The nanobody covered a surface made of a short strand, a lysine-bearing helix, the loops beside them and a methionine-rich C-terminal tail. That surface belonged to a YHS domain-containing protein from a Chloroflexota bacterium. All structures and binding effects here were computed, and would need confirming by experiment.

Target sequence: MEHQHQHDQAAHASNEHIDPVCGMTVVEGREAARAEHNGDTYYFCGKGCQVAFNKNPEKFLKEGPSMQM

Starting nanobody: QVQLVETGGGLVQPGGSLRLSCAASGFTFDDHYNGWARQVPGKGLEWVSYINDEDMTYYQSSVKGRFTISRDNAKSTVYLQMNSLKPEDTAVYYCARLVFEDDDDDEYVVRYYWGQGTQVTVSS

A model of the two together, with the target as the first chain:
Amino acid sequence: MEHQHQHDQAAHASNEHIDPVCGMTVVEGREAARAEHNGDTYYFCGKGCQVAFNKNPEKFLKEGPSMQM
Amino acid sequence: QVQLVETGGGLVQPGGSLRLSCAASGFTFDDHYNGWARQVPGKGLEWVSYINDEDMTYYQSSVKGRFTISRDNAKSTVYLQMNSLKPEDTAVYYCARLVFEDDDDDEYVVRYYWGQGTQVTVSS
């Protein structure tokens, strides 16, 4: 399960969040950073994603991660 | 001149192991985030694992406990140790580096740099 020795909580989906900047999954409590926007909490895989989000939160919430190959 | 080069892919039997390496060159920015994504045949690109600039790591649930990401900043190289490989791990694996540019007049930009990929095939 999500932690070593996996614990017994059935709410794994509620503890996982998608970083709105990079699209990576972040486990609540193991995030590098958080931000509040319009009463909602967002979780980030790294501080760079938090900085990017805070400069233009609506862009990332509307468009999603800007992943290109 | 910026380049990411993956090595270490190949054919392996189920239960086997491979170690992928991603050597970076030509970057003038600090290593910020490094990750591995894969493209399974017939599916889109999905993140497998990442390591941020503070060495915090994440693993997709399907690989957690089997794969380990690590980084050697002195060699500008990121590794993915893949153990207990399964047929569903068959994919082209790409290393990625995310770079964040501040002081942009318009907006803070996230740029993705990708290698050319290395094939991993898990089959008997």

Numbering ran sequentially along each chain, without an antibody scheme. At the start, the binder's CDR2 lay across target M24, T25, A32 and C45, and its CDR1 residue Y33 sat where the target helix began. CDR3 followed that helix from target G48 to K55, while binder framework residues L45, W47, Y94 and W114 held M67 and M69 of the tail. Each mutant was made from the best design so far, the incumbent, and compared with it.

Y108L, in CDR3, seemed not to matter for predicted binding. The tyrosine had rested against V51, A52 and K55 of the target helix, and leucine reached the same residues. An aliphatic side chain apparently served this largely nonpolar patch as well as a ring did. The starting design remained the incumbent.

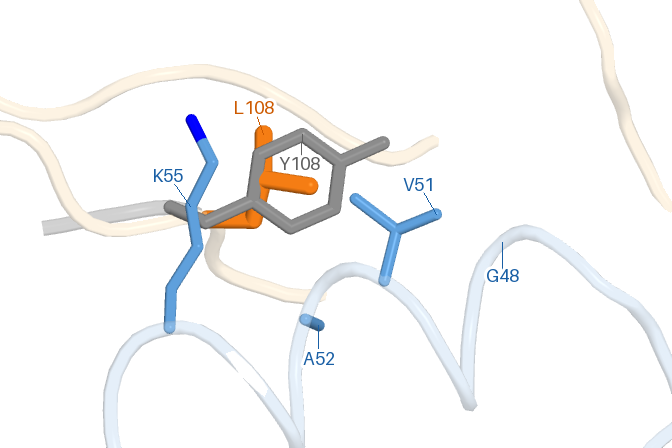
Y108L beside target G48, V51, A52 and K55, with the old side chain in gray, the new one in orange and target residues in blue. Dashes in these pictures mark polar contacts in a single prediction; some don't hold up in repeat predictions, and the text doesn't count them.

Next to the incumbent, the CDR2 mutant Y58F was predicted to bind better. Tyrosine had leaned on target T25, whereas phenylalanine settled against M24, V26 and C45. Shedding the hydroxyl probably let the ring enter this hydrophobic cluster without burying a polar group. Elsewhere, binder K64 no longer sat near the like-charged target R30, and binder Y33 lost a hydrogen bond to the backbone of target K47. Y58F was carried forward.

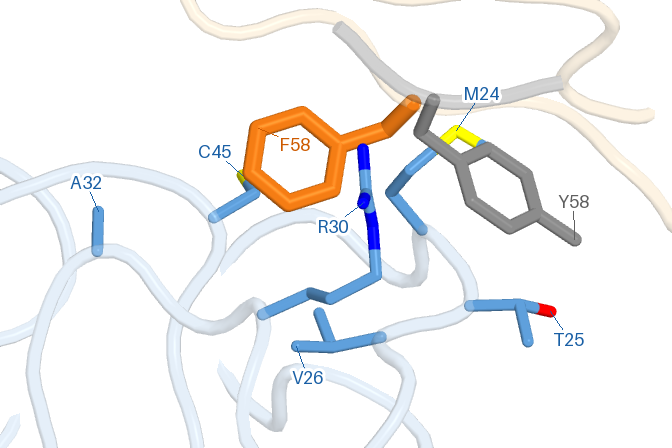
Y58F with target M24, T25, V26 and C45.

With D102Y in CDR3, the modelled grip on the target was no tighter or looser than before. The aspartate had formed a salt bridge with target K55, and the tyrosine instead lay along that lysine and hydrogen-bonded to it, in what looked like an even trade. Binder Y33 also regained its bond to target K47. The substitution was set aside.

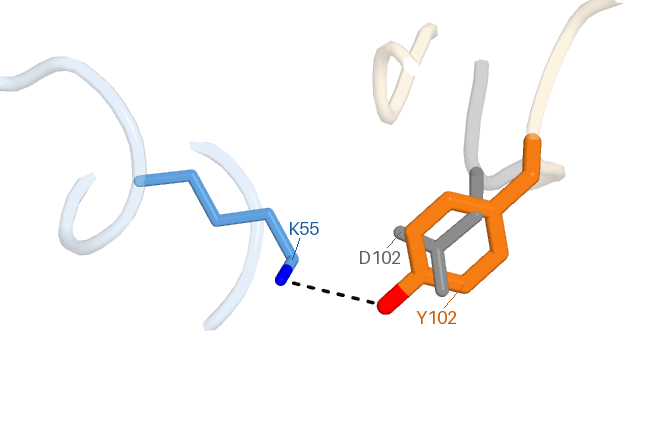
D102Y next to target K55.

When the binder took on F58W, its predicted engagement was impaired. Tryptophan gave up the phenylalanine's contacts with target M24, V26 and C45 and rested on T25, as tyrosine had. The site seemed to suit a plain phenyl ring better than either larger, partly polar alternative. F58 stayed.

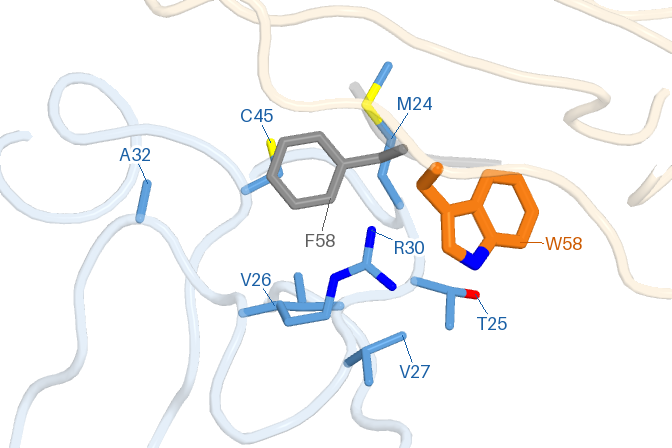
F58W with target M24, T25, V26, V27 and C45.

M56V/F100K/Y108F seemed to hurt predicted binding badly. In the incumbent, M56 had touched target A32, F100 had covered target G48 and C49, and Y108 had lain farther along the helix. The mutant could not be placed reliably, so its contacts were unknown. A lysine on a nonpolar patch of an already lysine-rich helix was a plausible cause, but the three effects could not be separated. None was kept.

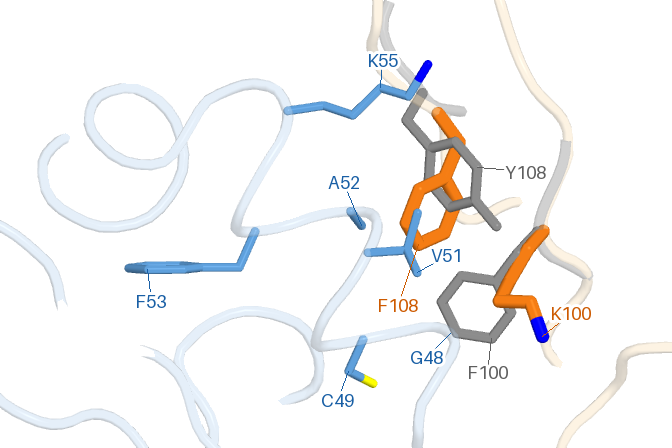
Y108F and F100K, with the mutant laid onto the earlier design's pose, near target G48, C49, V51, A52 and K55.

Compared with the incumbent, the CDR2 mutant N52D was predicted to bind far worse. The asparagine had hydrogen-bonded to the backbone of target C45, and with aspartate no dependable complex emerged. The two side chains are nearly the same shape, but aspartate is charged and lacks the amide's hydrogen-bond donor, either of which could have spoiled a close approach to the backbone. N52 was retained.

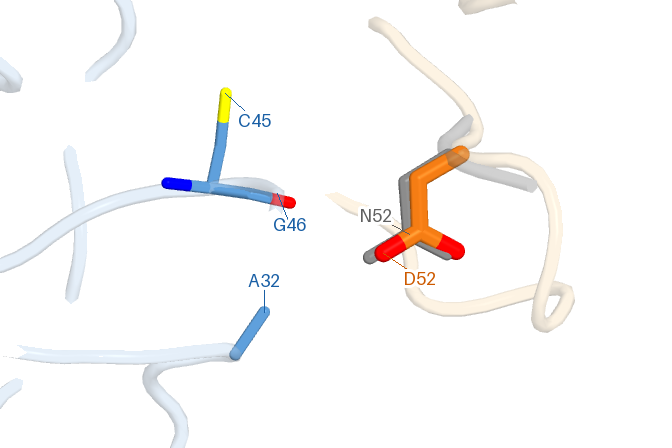
N52D, superposed on the earlier design's pose, with target A32, C45 and G46.

The computed grip of the M56E mutant was far looser than before. This CDR2 methionine had lain against target A32, which glutamate only grazed, while binder Y33 gained a hydrogen bond to the backbone of target C49. A charge may have been unwelcome beside the alanine in this design, although such small contact changes hardly explained so large a drop. The incumbent stood.

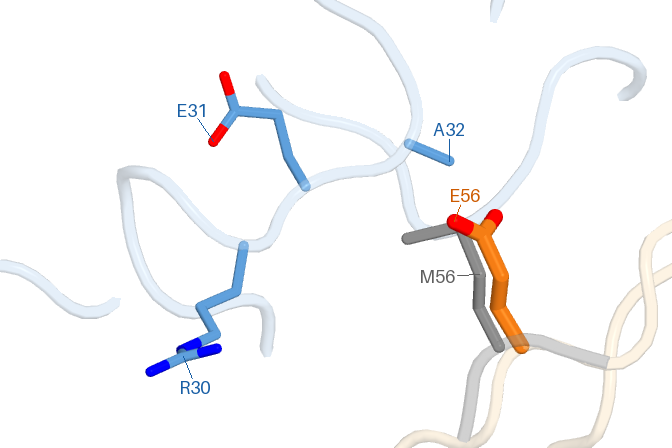
M56E near target R30, E31 and A32.

Once the binder carried Y33D in CDR1, its expected engagement was greatly enhanced. Tyrosine had pressed on target G46 and hydrogen-bonded to the backbone of G48, yet aspartate scarcely reached G46. The contacts therefore did not account for the gain. A negative charge may have suited the start of the helix and nearby target K47, or removing the ring may have eased crowding. Y33D joined Y58F in the incumbent.

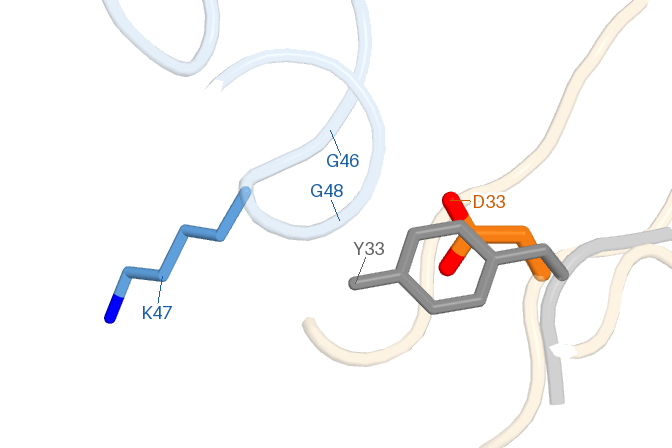
Y33D beside target G46, K47 and G48.

N52L appeared to do great harm to predicted binding. Leucine is about the size of asparagine, but its side chain could not supply the hydrogen bond to the backbone of target C45, and the mutant found no well-defined placement. Together with N52D, this suggested that the position needed the neutral amide itself. The mutant was dropped.

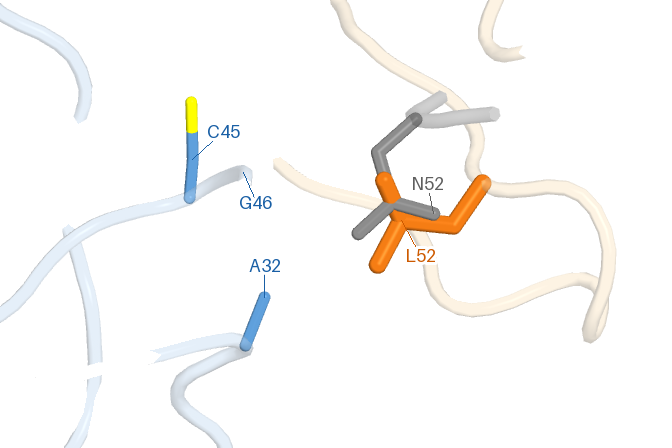
N52L, overlaid on the earlier design's pose, with target A32, C45 and G46.

Set against the incumbent, N52F/D106F/Y112F was computed to bind far worse. Beforehand, N52 had bonded to target C45, while in CDR3, D106 had brushed target K55 and Y112 had rested on S66 of the tail. No trustworthy arrangement was obtained afterward. Losing N52 could have been enough, given the single substitutions there, so little could be concluded about the other two. All three were discarded.

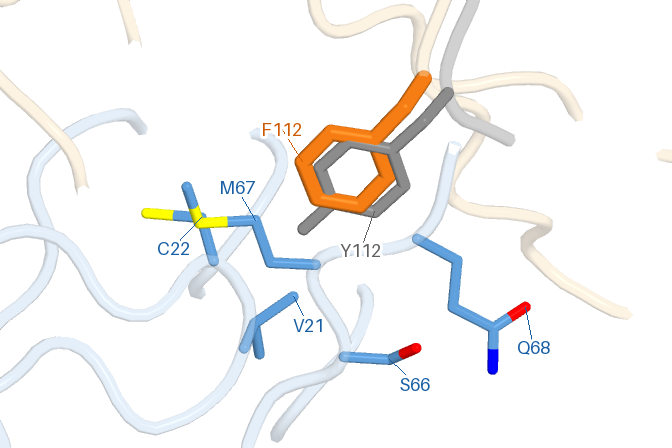
Y112F with target V21, C22, S66, M67 and Q68.

The CDR3 mutant D102Y/E107D/V110P had a tighter predicted grip than before. E107 had made no consistent contact in the incumbent, whereas the shorter D107 hydrogen-bonded to target N56 and lay against N56 and K59. V110 had only skimmed target V21 and A52, while P110 sat firmly on V21. Position 102 stayed at the fringe of target K55, and binder F100 extended its contact to target A52. Proline may have stiffened the loop in a useful shape, but no substitution could be credited alone. All three were carried forward.

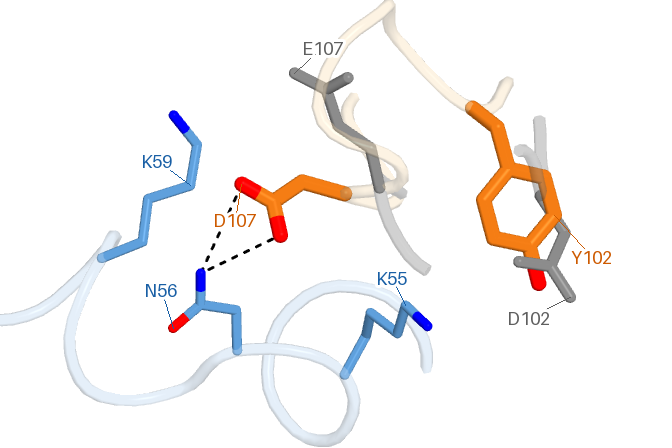
E107D and D102Y near target K55, N56 and K59.

When the binder took on D106G, its modelled engagement was preserved. In this incumbent D106 formed a salt bridge with target K55, and glycine made no lasting contact. Meanwhile binder Y102 gained a hydrogen bond to K55, and binder D107 gained a salt bridge with target K59 while easing away from N56. These neighbours may have made up for the loss. D106 was left in place.

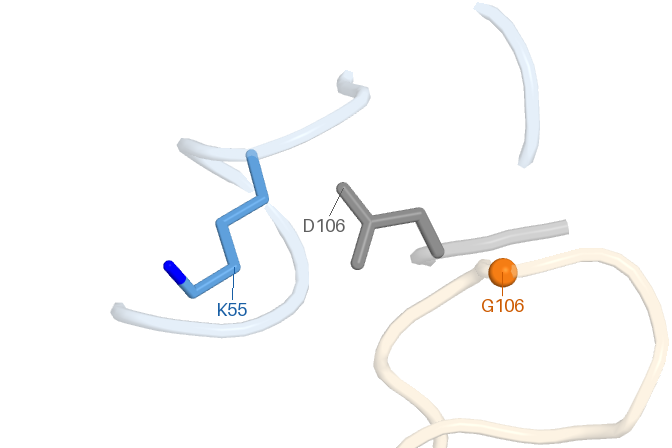
D106G next to target K55.

The reversion D107E seemed to make no difference to predicted binding. Glutamate kept the hydrogen bond to target N56 and the contact with K59, though it no longer nestled against N56. At target K55, a hydrogen bond from binder Y102 replaced the salt bridge from D106. Either acid thus appeared adequate, which argued against E107D as the main source of the earlier joint gain. The incumbent kept D107.

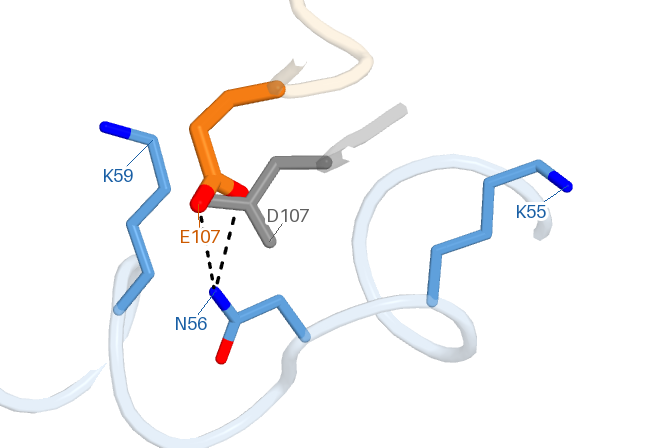
D107E with target K55, N56 and K59.

Y108L, tried on this newer incumbent, was predicted to bind about equally well. Leucine held on to target V51 and A52 but not K55, which picked up contacts from binder Y102 and D106. Binder F100 also reached target V21, while binder Y112 let go of target S66. Covering the two nonpolar helix residues again seemed sufficient at this position. Y108 stayed.

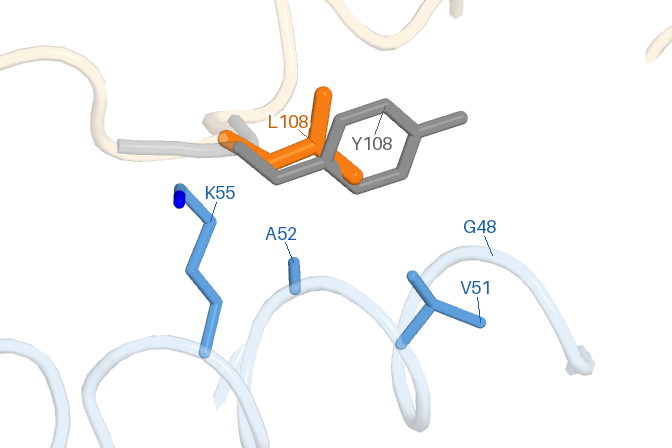
Y108L beside target G48, V51, A52 and K55.

With L98I/F100E/D106Q in CDR3, the modelled grip was far looser than before. F100 had covered target G48, C49 and A52, but glutamate merely grazed K47. Position 98 lost its light touch on target C22, and position 106 its salt bridge with K55. The whole binder shifted, breaking the bond between its N52 and target C45 and forming new ones from its Y59 and K64 to target T25 and E16, respectively. Replacing a well-packed ring with a charge was the likeliest cause, though it was not isolated. The incumbent was unchanged.

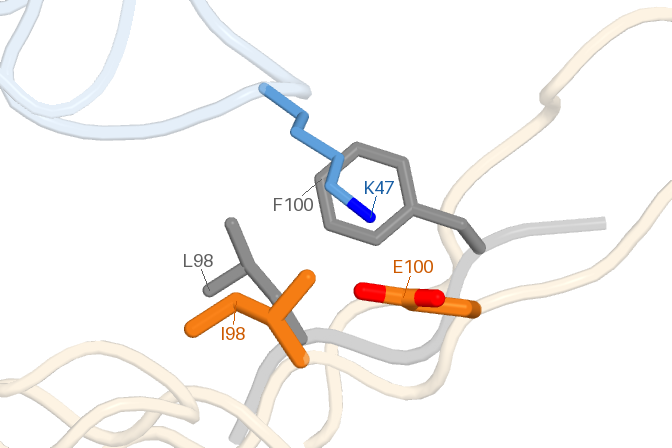
F100E and L98I, with the old binder laid onto the new pose and target K47 drawn.

When this incumbent took on M56E, its predicted engagement was preserved. Glutamate now lay against target A32 just as methionine had, presumably through its methylene groups, and the CDR3 contacts around target K55, N56 and K59 reshuffled. The same substitution had been very costly before Y33D and D102Y/E107D/V110P were adopted, so its effect evidently depended on the rest of the binder. It was not kept.

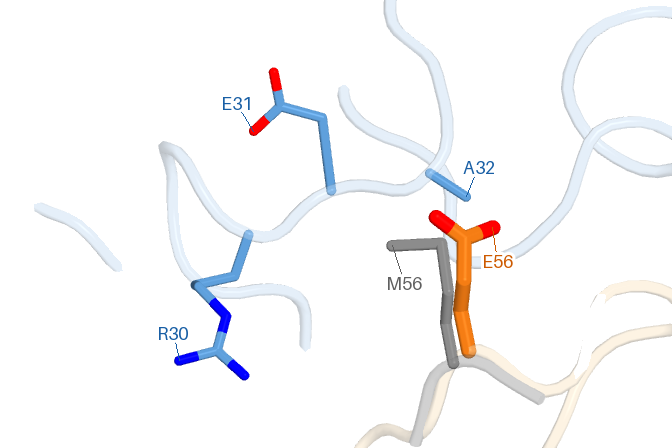
M56E with target R30, E31 and A32.

F100P seemed to hurt predicted binding severely. Proline kept none of the phenylalanine's contacts with target G48, C49 and A52, and the binder slid into a different position. Its W47 lost a hydrogen bond to the backbone of target C22 and its S61 lost one to target E16, while its Y59 and P110 found new contacts at target T25 and V51. The flat ring had probably anchored CDR3 over the small residues of the helix, although proline could also have distorted the loop. F100 was retained.

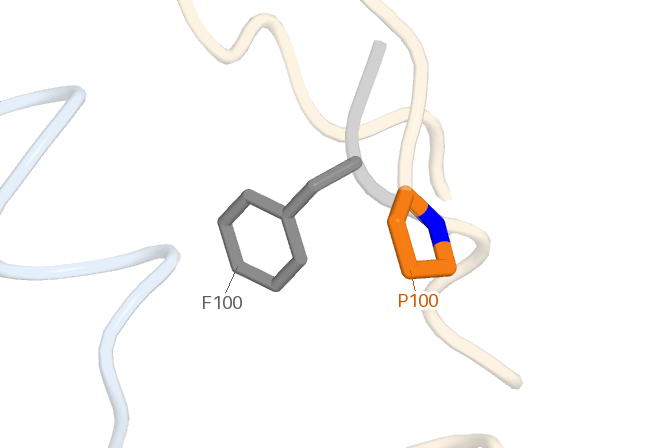
F100P, with the old binder laid onto the new pose and no target residue close enough to be drawn.

The best design overall carried Y33D/Y58F/D102Y/E107D/V110P. It was predicted to bind far better than the starting nanobody, and its interface was modelled with confidence.

Final nanobody: QVQLVETGGGLVQPGGSLRLSCAASGFTFDDHDNGWARQVPGKGLEWVSYINDEDMTFYQSSVKGRFTISRDNAKSTVYLQMNSLKPEDTAVYYCARLVFEYDDDDDYVPRYYWGQGTQVTVSS

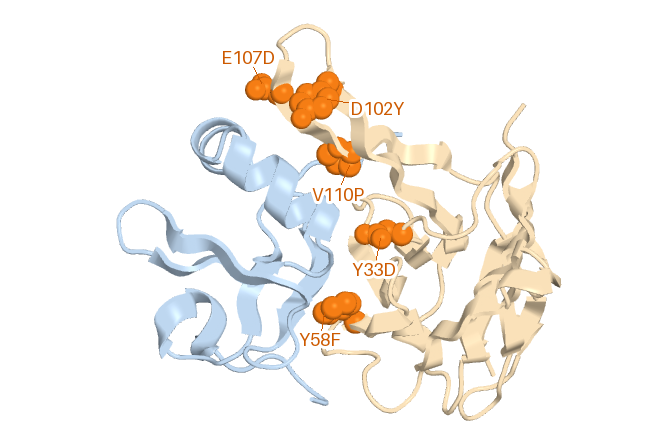
The whole final complex, with the target in pale blue, the binder in pale orange and the side chains that differ from the start as orange spheres.

The predictions favored a binder with two phenyl rings and an amide at the heart of its interface: F58 against target M24, V26 and C45, F100 over target G48, C49 and A52, and N52 bonded to the backbone of target C45. They strongly preferred aspartate to tyrosine at binder position 33, for reasons the contacts left open. They also favored the CDR3 combination that set P110 on target V21. Binder L45, W47, Y94 and W114 held the tail methionines and E54 paired with target K47 in both the starting and final designs, though none of these was varied.

The models were more permissive toward the far end of the target helix, accepting tyrosine or leucine at binder position 108, either acid at 107, aspartate or glycine at 106, and aspartate or tyrosine at 102. Methionine was the safer choice at 56, since glutamate was tolerated in only one background. The predictions argued against larger, more polar rings at 58, giving up the amide at 52, and proline or, less certainly, a charged side chain at 100.